# Nanobody mutants against Dorip1

The target is mouse dopamine receptor-interacting protein 1 (Dorip1).

Target sequence: MKTLFEEIKASIKNNYNQDRSFWRPVLPWGGVFTIKAGRKAVSCTPLYVEIRLKNTCTIDGFLMLLYVILNENESFPRELSLHFGREFVDCFLYLMDTYSFTTVKLLWIWDKMEKQQYKSEVHKASLVIDLFGNEHDNFTKNLENLMSTIQGSYCSNWHCPTRVQEDQQRTISINPPQEIPHGNLIRLAVDELFCSKIELCEERGCGGLREFSQRVFCHGAPPFVVLNMQHWKPEDLAYVPYYLDLSDHKYLLEGATLFNKEEHHYSAAFQIDGHWMHYDGLRNVNLILLNKPPEFLLLSSLVYIRATEK

Starting nanobody, with each chain numbered sequentially: EVQLVESGGGLVQPGGSLRLSCAASGFEFSNYGMSWVRQAPGKGLEWVATISPLGGITDYVDSVRGRFTISRDNAKKSLYLQMNSLRAEDTAVYYCAKGWTPGTYFDYRGQGTLVTVSS

This is the structural model for those sequences.
């Protein structure tokens, strides 16, 4: 457990020398799980002898990030066990620590996804499980309880048709302002969603002032948050804030997921010591330094970890 | 760390009055709307009242409207509930809650104060 985290850090330092790559804990795309020989083969043929995973990129980066999160603070396994279940967290950590990468993907698929969320079929004695799709359906949908927030608002006009209302969100979706993004716009967009404010009421003909309470997490501040970053450009990676203040808790940047639209392929990147280190289970066995964001990699999600309270 | 400490509960006869207080710490009190919620024995949580961050706008569940008054003092970081004309049906543990929603449960509530209305 500690060894894997330390190896990630060592890989980052070594990548500046261009020939170094870190193979652990990089999850390969897909996977094959061989069913153990030694079944009662004398009287019957098994339905399949292996399980083959395809198109796992929608979960690979997040599973990697989840492993890092669970190791970031010794209280986080307990806190996240309330959401994921203790048995899941224990099995997940054990399987990651023992490099059982295909098995940890099967753990997620069978424990956290419903059968209609993925395709499966037997082909030539292999069970083929295909996760083609998107990050939401395959992973972040399961985080909606952790990510749920609510904000109340109050209009000063007694006759306002929406005088007192609530806005509940199941995801944290951050959209760019209507102007072209430049530095600090991500922080401003996050503040627009979370911070208390007073604005003119948007109800037509109302004319009142609307007070907004600061947005809160419905189930308490989670150990990590995932920001949905649709419509942001690859250049915006350079302007991602190192920290955010969310509901009176400080959150520190851990990483991002990236999307290649032409290949319909997800990858991830870790923010370590001011540098973006790219993880792509399809292409590399190690983390690779991202000197400059390629124009073909779109920002998909940002991941922030709750800072330890003093 | 967020802390909410309720006080002022007790035993009172029907028709009586009580004033509940909630002392808040560990967050910027004036940035949040605040609420009172209650839980009667063997029942779920029921929203009672809410107040805007600056204190100018309030709302109440119909069963207490006209009898209860929510207020706040942002300088003292305190929330109050003045309860008049108490009824047996008002018997519950009363909780102060950070944030606002009439129908949503929050983890940011205190330990509660018991109000018992009986003859």
């Amino acid at each position: 457990m500690k060894t894997l985290f330390e190896e990630i850090k060592a890989s980052i330092k070594n990548n500046y020398n261009q020939d170094r790559s870190f193979w652990r804990p990089v999850l390969p795309w897909g996977g094959v799980f061989t069913i153990k020989a030694g079944r009662k083969a004398v009287s019957c043929t098994p339905l399949y002898v292996e399980i083959r995973l395809k198109n796992t990129c929608t979960i690979d980066g997040f599973l990697m990030l989840l492993y890092v999160i669970l190791n970031e603070n010794e209280s986080f396994p307990r806190e996240l066990s309330l959401h994921f279940g203790r048995e899941f967290v224990d099995c997940f950590l054990y399987l990651m620590d023992t490099y059982s990468f295909t098995t940890v993907k099967l753990l997620w698929i069978w424990d956290k996804m419903e059968k209609q969320q993925y395709k499966s079929e037997v082909h030539k004695a292999s069970l083929v499980i295909d996760l083609f799709g998107n990050e939401h359906d395959n992973f972040t949908k399961n985080l909606e309880n952790l990510m749920s927030t609510i904000q109340g608002s109050y209009c000063s006009n007694w006759h306002c048709p929406t005088r007192v209302q609530e806005d509940q969100q199941r995801t944290i979706s951050i959209n760019p302002p209507q102007e072209i993004p430049h530095g600090n716009l991500i922080r401003l967009a996050v503040d627009e969603l979370f911070c208390s404010k007073i604005e003119l009421c948007e109800e037509r003909g109302c004319g009142g002032l609307r007070e907004f309470s600061q947005r809160v997490f419905c189930h308490g501040a989670p150990p990590f948050v995932v920001l949905n970053m649709q419509h942001w450009k690859p250049e915006d990676l350079a302007y991602v804030p190192y920290y955010l203040d969310l509901s009176d808790h400080k959150y520190l940047l851990e990483g991002a997921t990236l999307f290649n639209k032409e290949e319909h392929h997800y990858s991830a990147a870790f923010q370590i010591d001011g540098h973006w280190m790219h993880y792509d289970g399809l292409r590399n066995v190690n983390l690779i330094l991202l000197n400059k964001p390629p124009e073909f990699l779109l920002l998909s999600s940002l991941v922030y970890i709750r800072a330890t309270e003093k | 760390e967020v802390q909410l400490v309720e006080s002022g509960g007790g035993l009172v006869q029907p028709g009586g009055s009580l004033r509940l207080s909630c002392a808040a710490s560990g967050f910027e009190f004036s940035n949040y709307g605040m609420s009172w919620v209650r839980q009667a024995p063997g029942k779920g949580l029921e929203w009672v009242a809410t107040i805007s961050p600056l204190g100018g706008i309030t709302d109440y569940v119909d069963s207490v409207r006209g009898r209860f008054t929510i207020s706040r003092d942002n300088a003292k970081k305190s929330l109050y509930l003045q309860m008049n004309s108490l009824r047996a049906e008002d018997t519950a543990v009363y909780y102060c809650a950070k944030g606002w929603t009439p129908g949503t449960y929050f983890d940011y509530r205190g330990q509660g104060t018991l109000v018992t209305v009986s003859s």

Every structure and outcome here comes from a computer prediction, not a laboratory measurement.

## 1. P53A

Q: In the nanobody's CDR2, P53 rests against target Y154, E211 and S213. What happens with alanine there?

A: Predicted affinity falls sharply, and the model cannot place the mutant reliably. Proline's ring probably both fills space and stiffens the loop, which a methyl group cannot match. The starting sequence remains the working design.

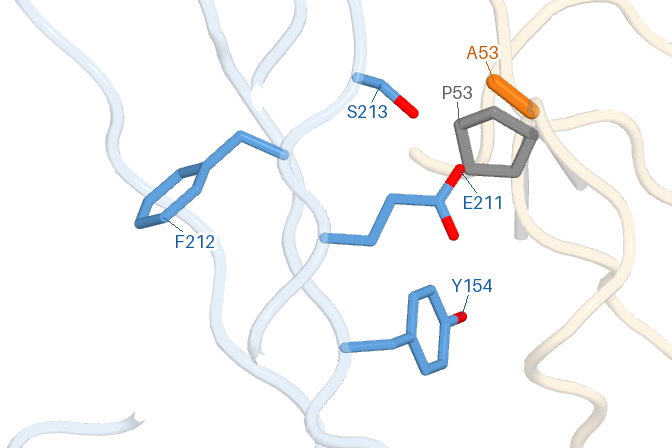
P53A beside target Y154, E211, F212 and S213, with the old side chain gray, the new one orange and target residues blue. Dashes in these pictures mark polar contacts in a single prediction; a bond that most other predictions lack is treated as absent in the text.

## 2. E28Q

Q: E28, in CDR1, only grazes target D248. What does the swap to uncharged glutamine do?

A: It is expected to hurt, so E28 stays. Q28 also only grazes D248. Elsewhere, binder S52, I57 and W100 gain packing, while T50 and Y108 lose hydrogen bonds. The local contacts do not explain the decline, but removing the negative charge is apparently not enough.

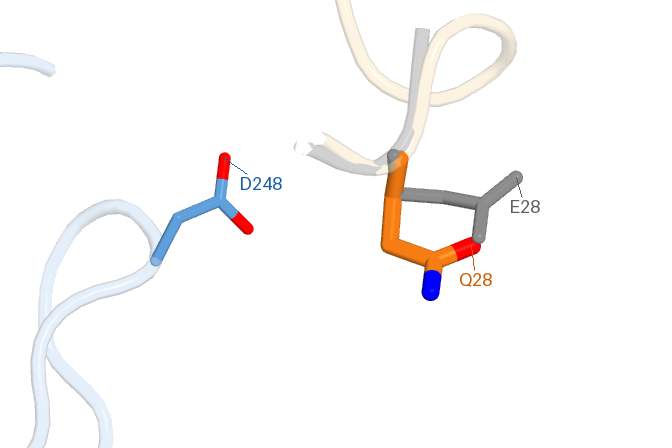
E28Q with target D248.

## 3. I57N

Q: I57, in CDR2, lies against target Y154, C155 and S156. How does polar asparagine compare?

A: The mutant is less likely to bind, by the model. N57 keeps the Y154 contact and hydrogen-bonds to target E211, but leaves C155 and S156. The nanobody shifts, trading hydrogen bonds elsewhere. The new polar contacts may not repay the lost nonpolar packing, and I57 is retained.

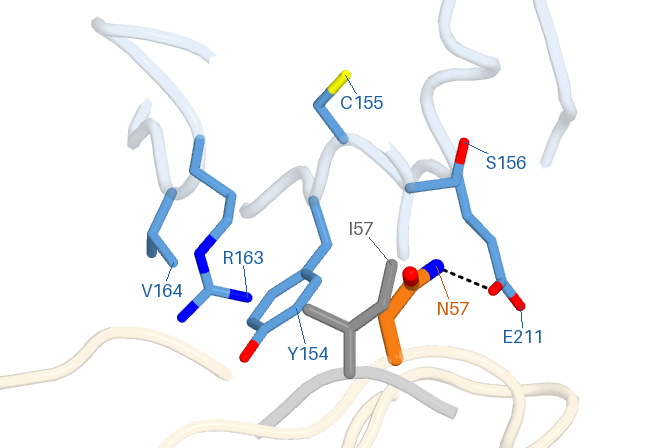
I57N among target Y154, C155, S156 and E211.

## 4. P53S

Q: What if binder P53, touching target Y154, E211 and S213, becomes a small, polar serine?

A: This swap is predicted to impair binding severely and is dropped. No dependable arrangement of the complex emerges. As with alanine, losing the ring's shape and rigidity is the likely cause.

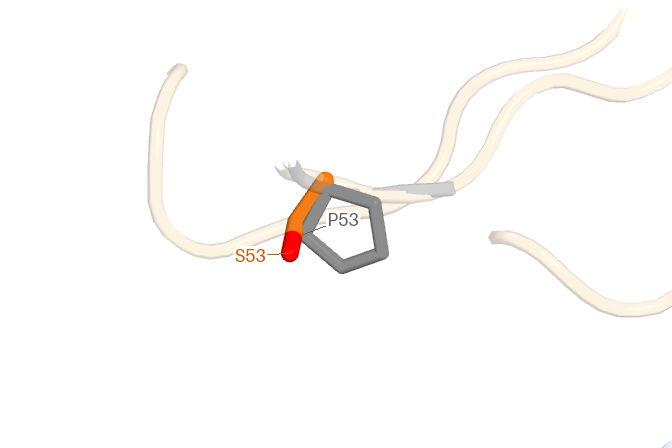
P53S, with the old binder overlaid on the new pose and no target residue near enough to draw.

## 5. E28T

Q: Binder E28 makes only glancing contact with target D248. What follows from a swap to the shorter threonine?

A: Predicted affinity rises, and E28T enters the working design. T28 hydrogen-bonds to D248 through both backbone and side chain. A hydroxyl held close to the backbone seems to meet this carboxylate in a way that the longer glutamate and glutamine do not.

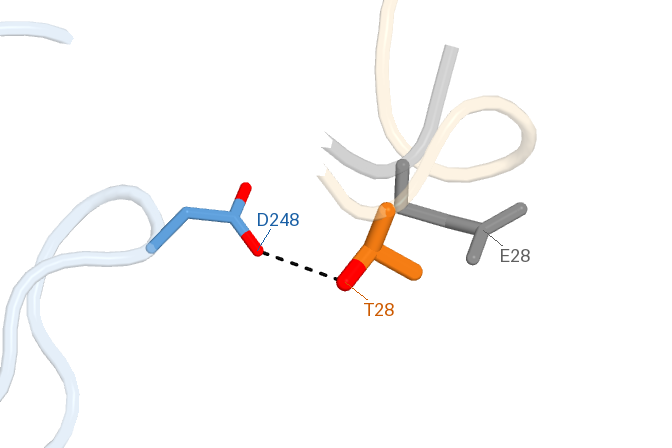
E28T with target D248.

## 6. T28R

Q: Binder T28 now hydrogen-bonds to the acidic target D248. How does positively charged arginine fare?

A: The mutant is expected to be a weaker binder, so T28 stays. Yet R28 keeps the backbone bond and forms salt bridges with target D245 and D248, while binder W100 and P102 gain contacts. These gains do not explain the result; the cost of desolvating and ordering a long, charged side chain may outweigh them.

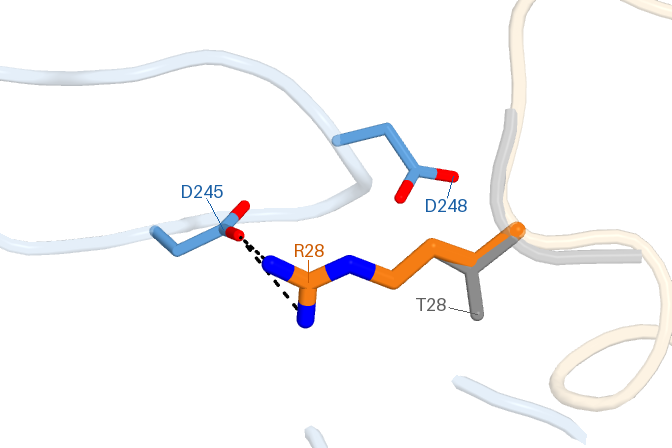
T28R with target D245 and D248.

## 7. L54N

Q: L54, in CDR2, leans on target I198 and E211, and its backbone hydrogen-bonds to E211. What does asparagine do here?

A: The model finds this mutant far less likely to bind and gives it no trustworthy placement. The amide may fit poorly beside E211, though there are no reliable contacts to confirm that. The working design is unchanged.

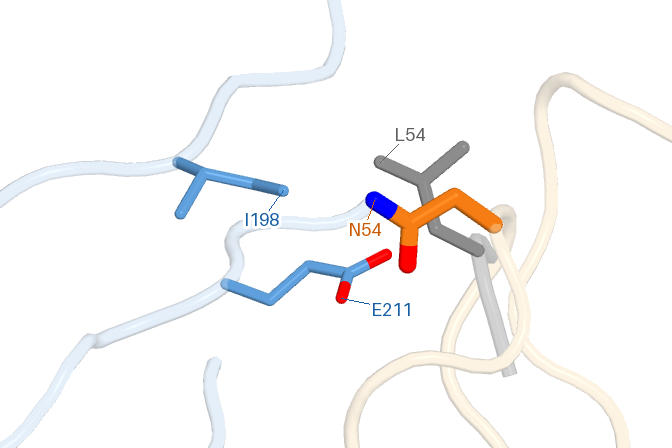
L54N with target I198 and E211.

## 8. L54S

Q: What if the same binder L54, set against target I198 and E211, becomes serine?

A: The swap is expected to help, and joins E28T in the working design. S54 gives up leucine's packing but keeps the backbone bond to E211 and adds another through its hydroxyl. Binder W100 also gains a hydrogen bond to the backbone of target G152. Since asparagine is polar too, serine's advantage probably lies in its size and hydroxyl placement.

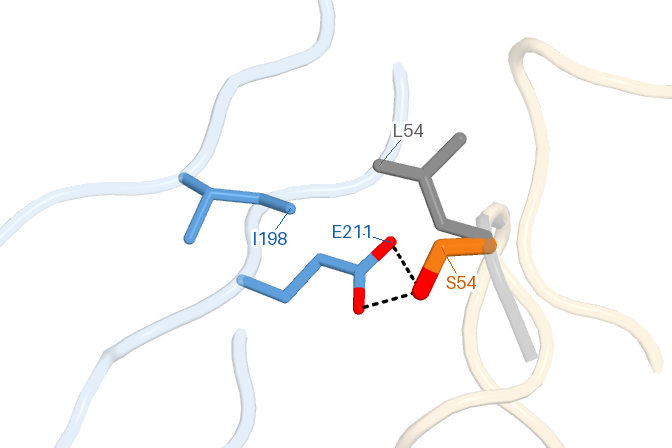
L54S with target I198 and E211.

## 9. Y32W

Q: Y32, in CDR1, nestles against target Q214, V216 and D248 and hydrogen-bonds to D248. How does tryptophan compare?

A: Predicted affinity falls steeply, and Y32 is kept. The model is unsure where the mutant sits. Tryptophan lacks tyrosine's hydroxyl, and its larger ring system may not fit the same space.

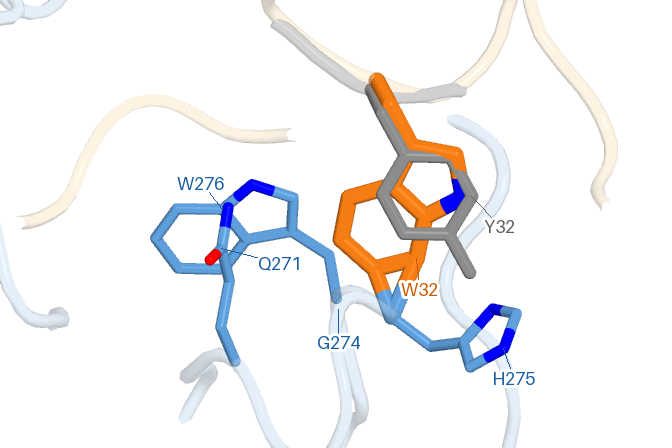
Y32W, with the old binder overlaid on the new pose, near target Q271, G274, H275 and W276.

## 10. N31Y

Q: N31, in CDR1, lies against target Q214 and hydrogen-bonds to it through backbone and side chain. What is the effect of tyrosine?

A: By the model, the swap probably hurts, and it is set aside. Y31 keeps the packing and backbone pairing but loses the side-chain bond, which may account for a decline. The bond from binder W100 to target G152 also disappears.

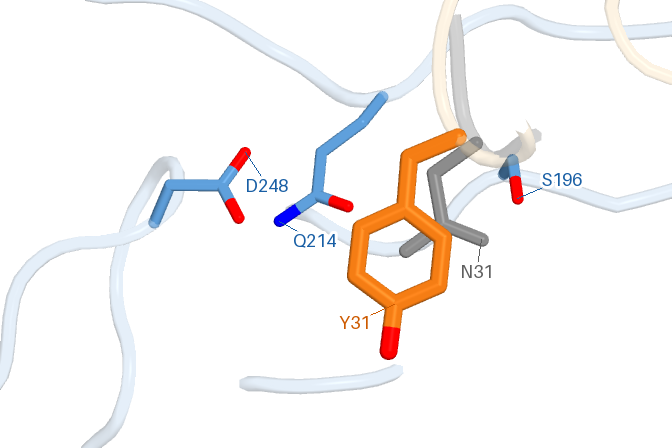
N31Y with target S196, Q214 and D248.

## 11. D59S

Q: D59, in CDR2, touches target Y154 and forms a salt bridge with target R163. What happens with serine?

A: The mutant is expected to be a much weaker binder, and its position on the target is uncertain. A short, neutral side chain cannot make the salt bridge, which suggests that the charge pair matters. D59 stays.

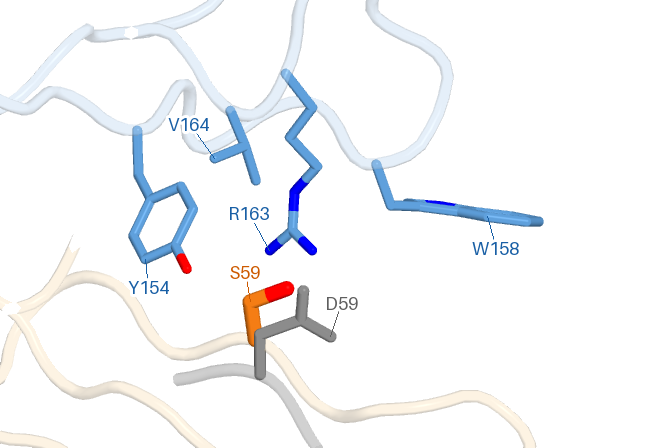
D59S among target Y154, W158, R163 and V164.

## 12. I57K

Q: In the working design, I57 contacts target Y154 and S156. What does lysine do in its place?

A: It is predicted to impair binding greatly and is not carried forward. The model finds no convincing complex. Together with I57N, this suggests that the site prefers a branched, nonpolar side chain to a polar or charged one.

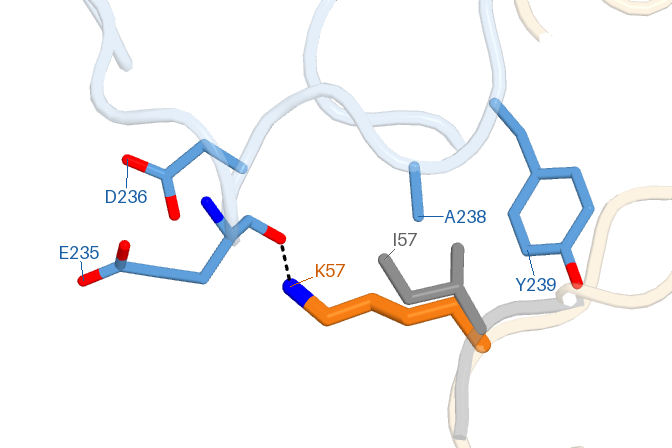
I57K, with the old binder overlaid on the new pose, near target E235, D236, A238 and Y239.

## 13. N31H

Q: Binder N31 meets target Q214 through packing and hydrogen bonds. How does histidine fare?

A: The mutant is more likely to bind, by the model, so N31H joins the working design. H31 makes the same kinds of contact as asparagine, including the side-chain bond that tyrosine loses. Contacts alone do not explain the gain; perhaps the compact ring fits more snugly while preserving that bond.

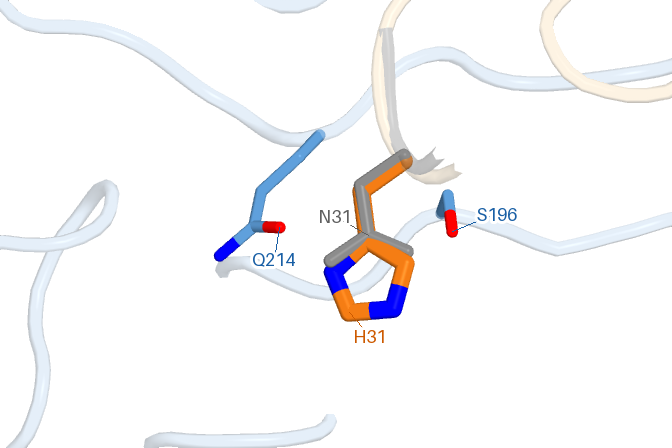
N31H with target S196 and Q214.

## 14. D59Y

Q: Binder D59 pairs with target R163 and touches target Y154. What if it becomes an aromatic tyrosine?

A: The swap is expected to hurt badly, leaving no reliable pose, and D59 is retained. Small and large neutral replacements both fare poorly, which points to the lost negative charge as the likely cause.

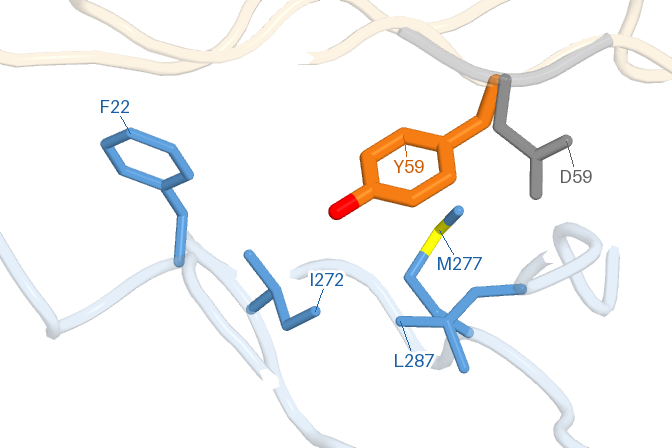
D59Y, with the old binder overlaid on the new pose, near target F22, I272, M277 and L287.

## 15. P53M

Q: Binder P53 now rests on target E211 and S213. What does a long, flexible methionine do?

A: Predicted affinity falls a long way, so P53 stays. M53 lies against target S196, K197 and I198 instead, with a backbone bond to E211. Binder Y32 gains bonds to target S247, but in CDR3, T101 loses packing against target Y154 and V164, and G103 loses its bond to target E166. Binder E1 also nears the like-charged target E309. As with alanine and serine, losing proline probably unsettles how the nanobody is seated.

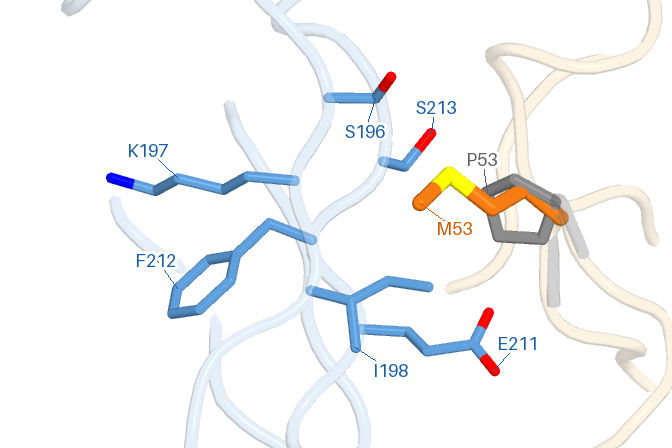
P53M among target S196, K197, I198, E211 and S213.

## The final design

The best design carries E28T, N31H and L54S, and is expected to be a much stronger binder than the start.

Final sequence: EVQLVESGGGLVQPGGSLRLSCAASGFTFSHYGMSWVRQAPGKGLEWVATISPSGGITDYVDSVRGRFTISRDNAKKSLYLQMNSLRAEDTAVYYCAKGWTPGTYFDYRGQGTLVTVSS

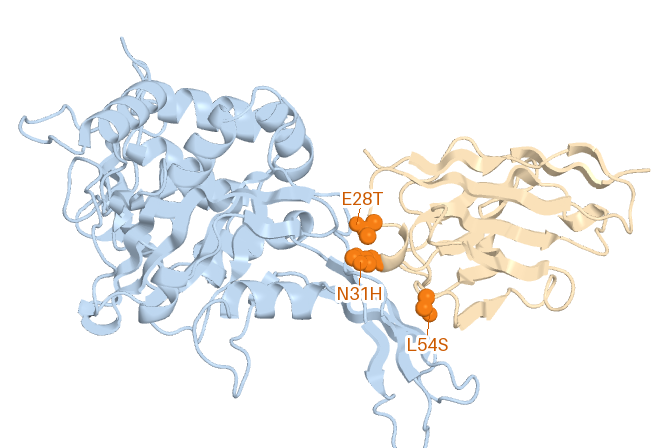
The final complex, with the target pale blue, the binder pale orange and side chains that differ from the start as orange spheres.

## What Dorip1 wants from a binder

The predictions favor short hydroxyl side chains facing two of the target's acidic residues: binder T28 at D248 and binder S54 at E211. In CDR1, they also favor H31, a compact hydrogen-bonding ring against target Q214, and Y32, which spans target Q214, V216 and D248.

In CDR2, the model prefers rigid P53 against target E211 and S213, nonpolar I57 against target Y154 and S156, and acidic D59 opposite target R163. In CDR3, W100 lies across target G152 to Y154 and E211 to S213, while binder T101 and G103 hydrogen-bond to target E166. No swap tests these CDR3 positions, so their importance is inferred from contacts alone.

On the binder, the predictions argue against replacing P53, neutralizing D59, enlarging Y32 to tryptophan or making position 57 polar. They also disfavor asparagine at 54, long side chains at 28 and probably tyrosine at 31. Precise fit appears to matter more than simply adding contacts.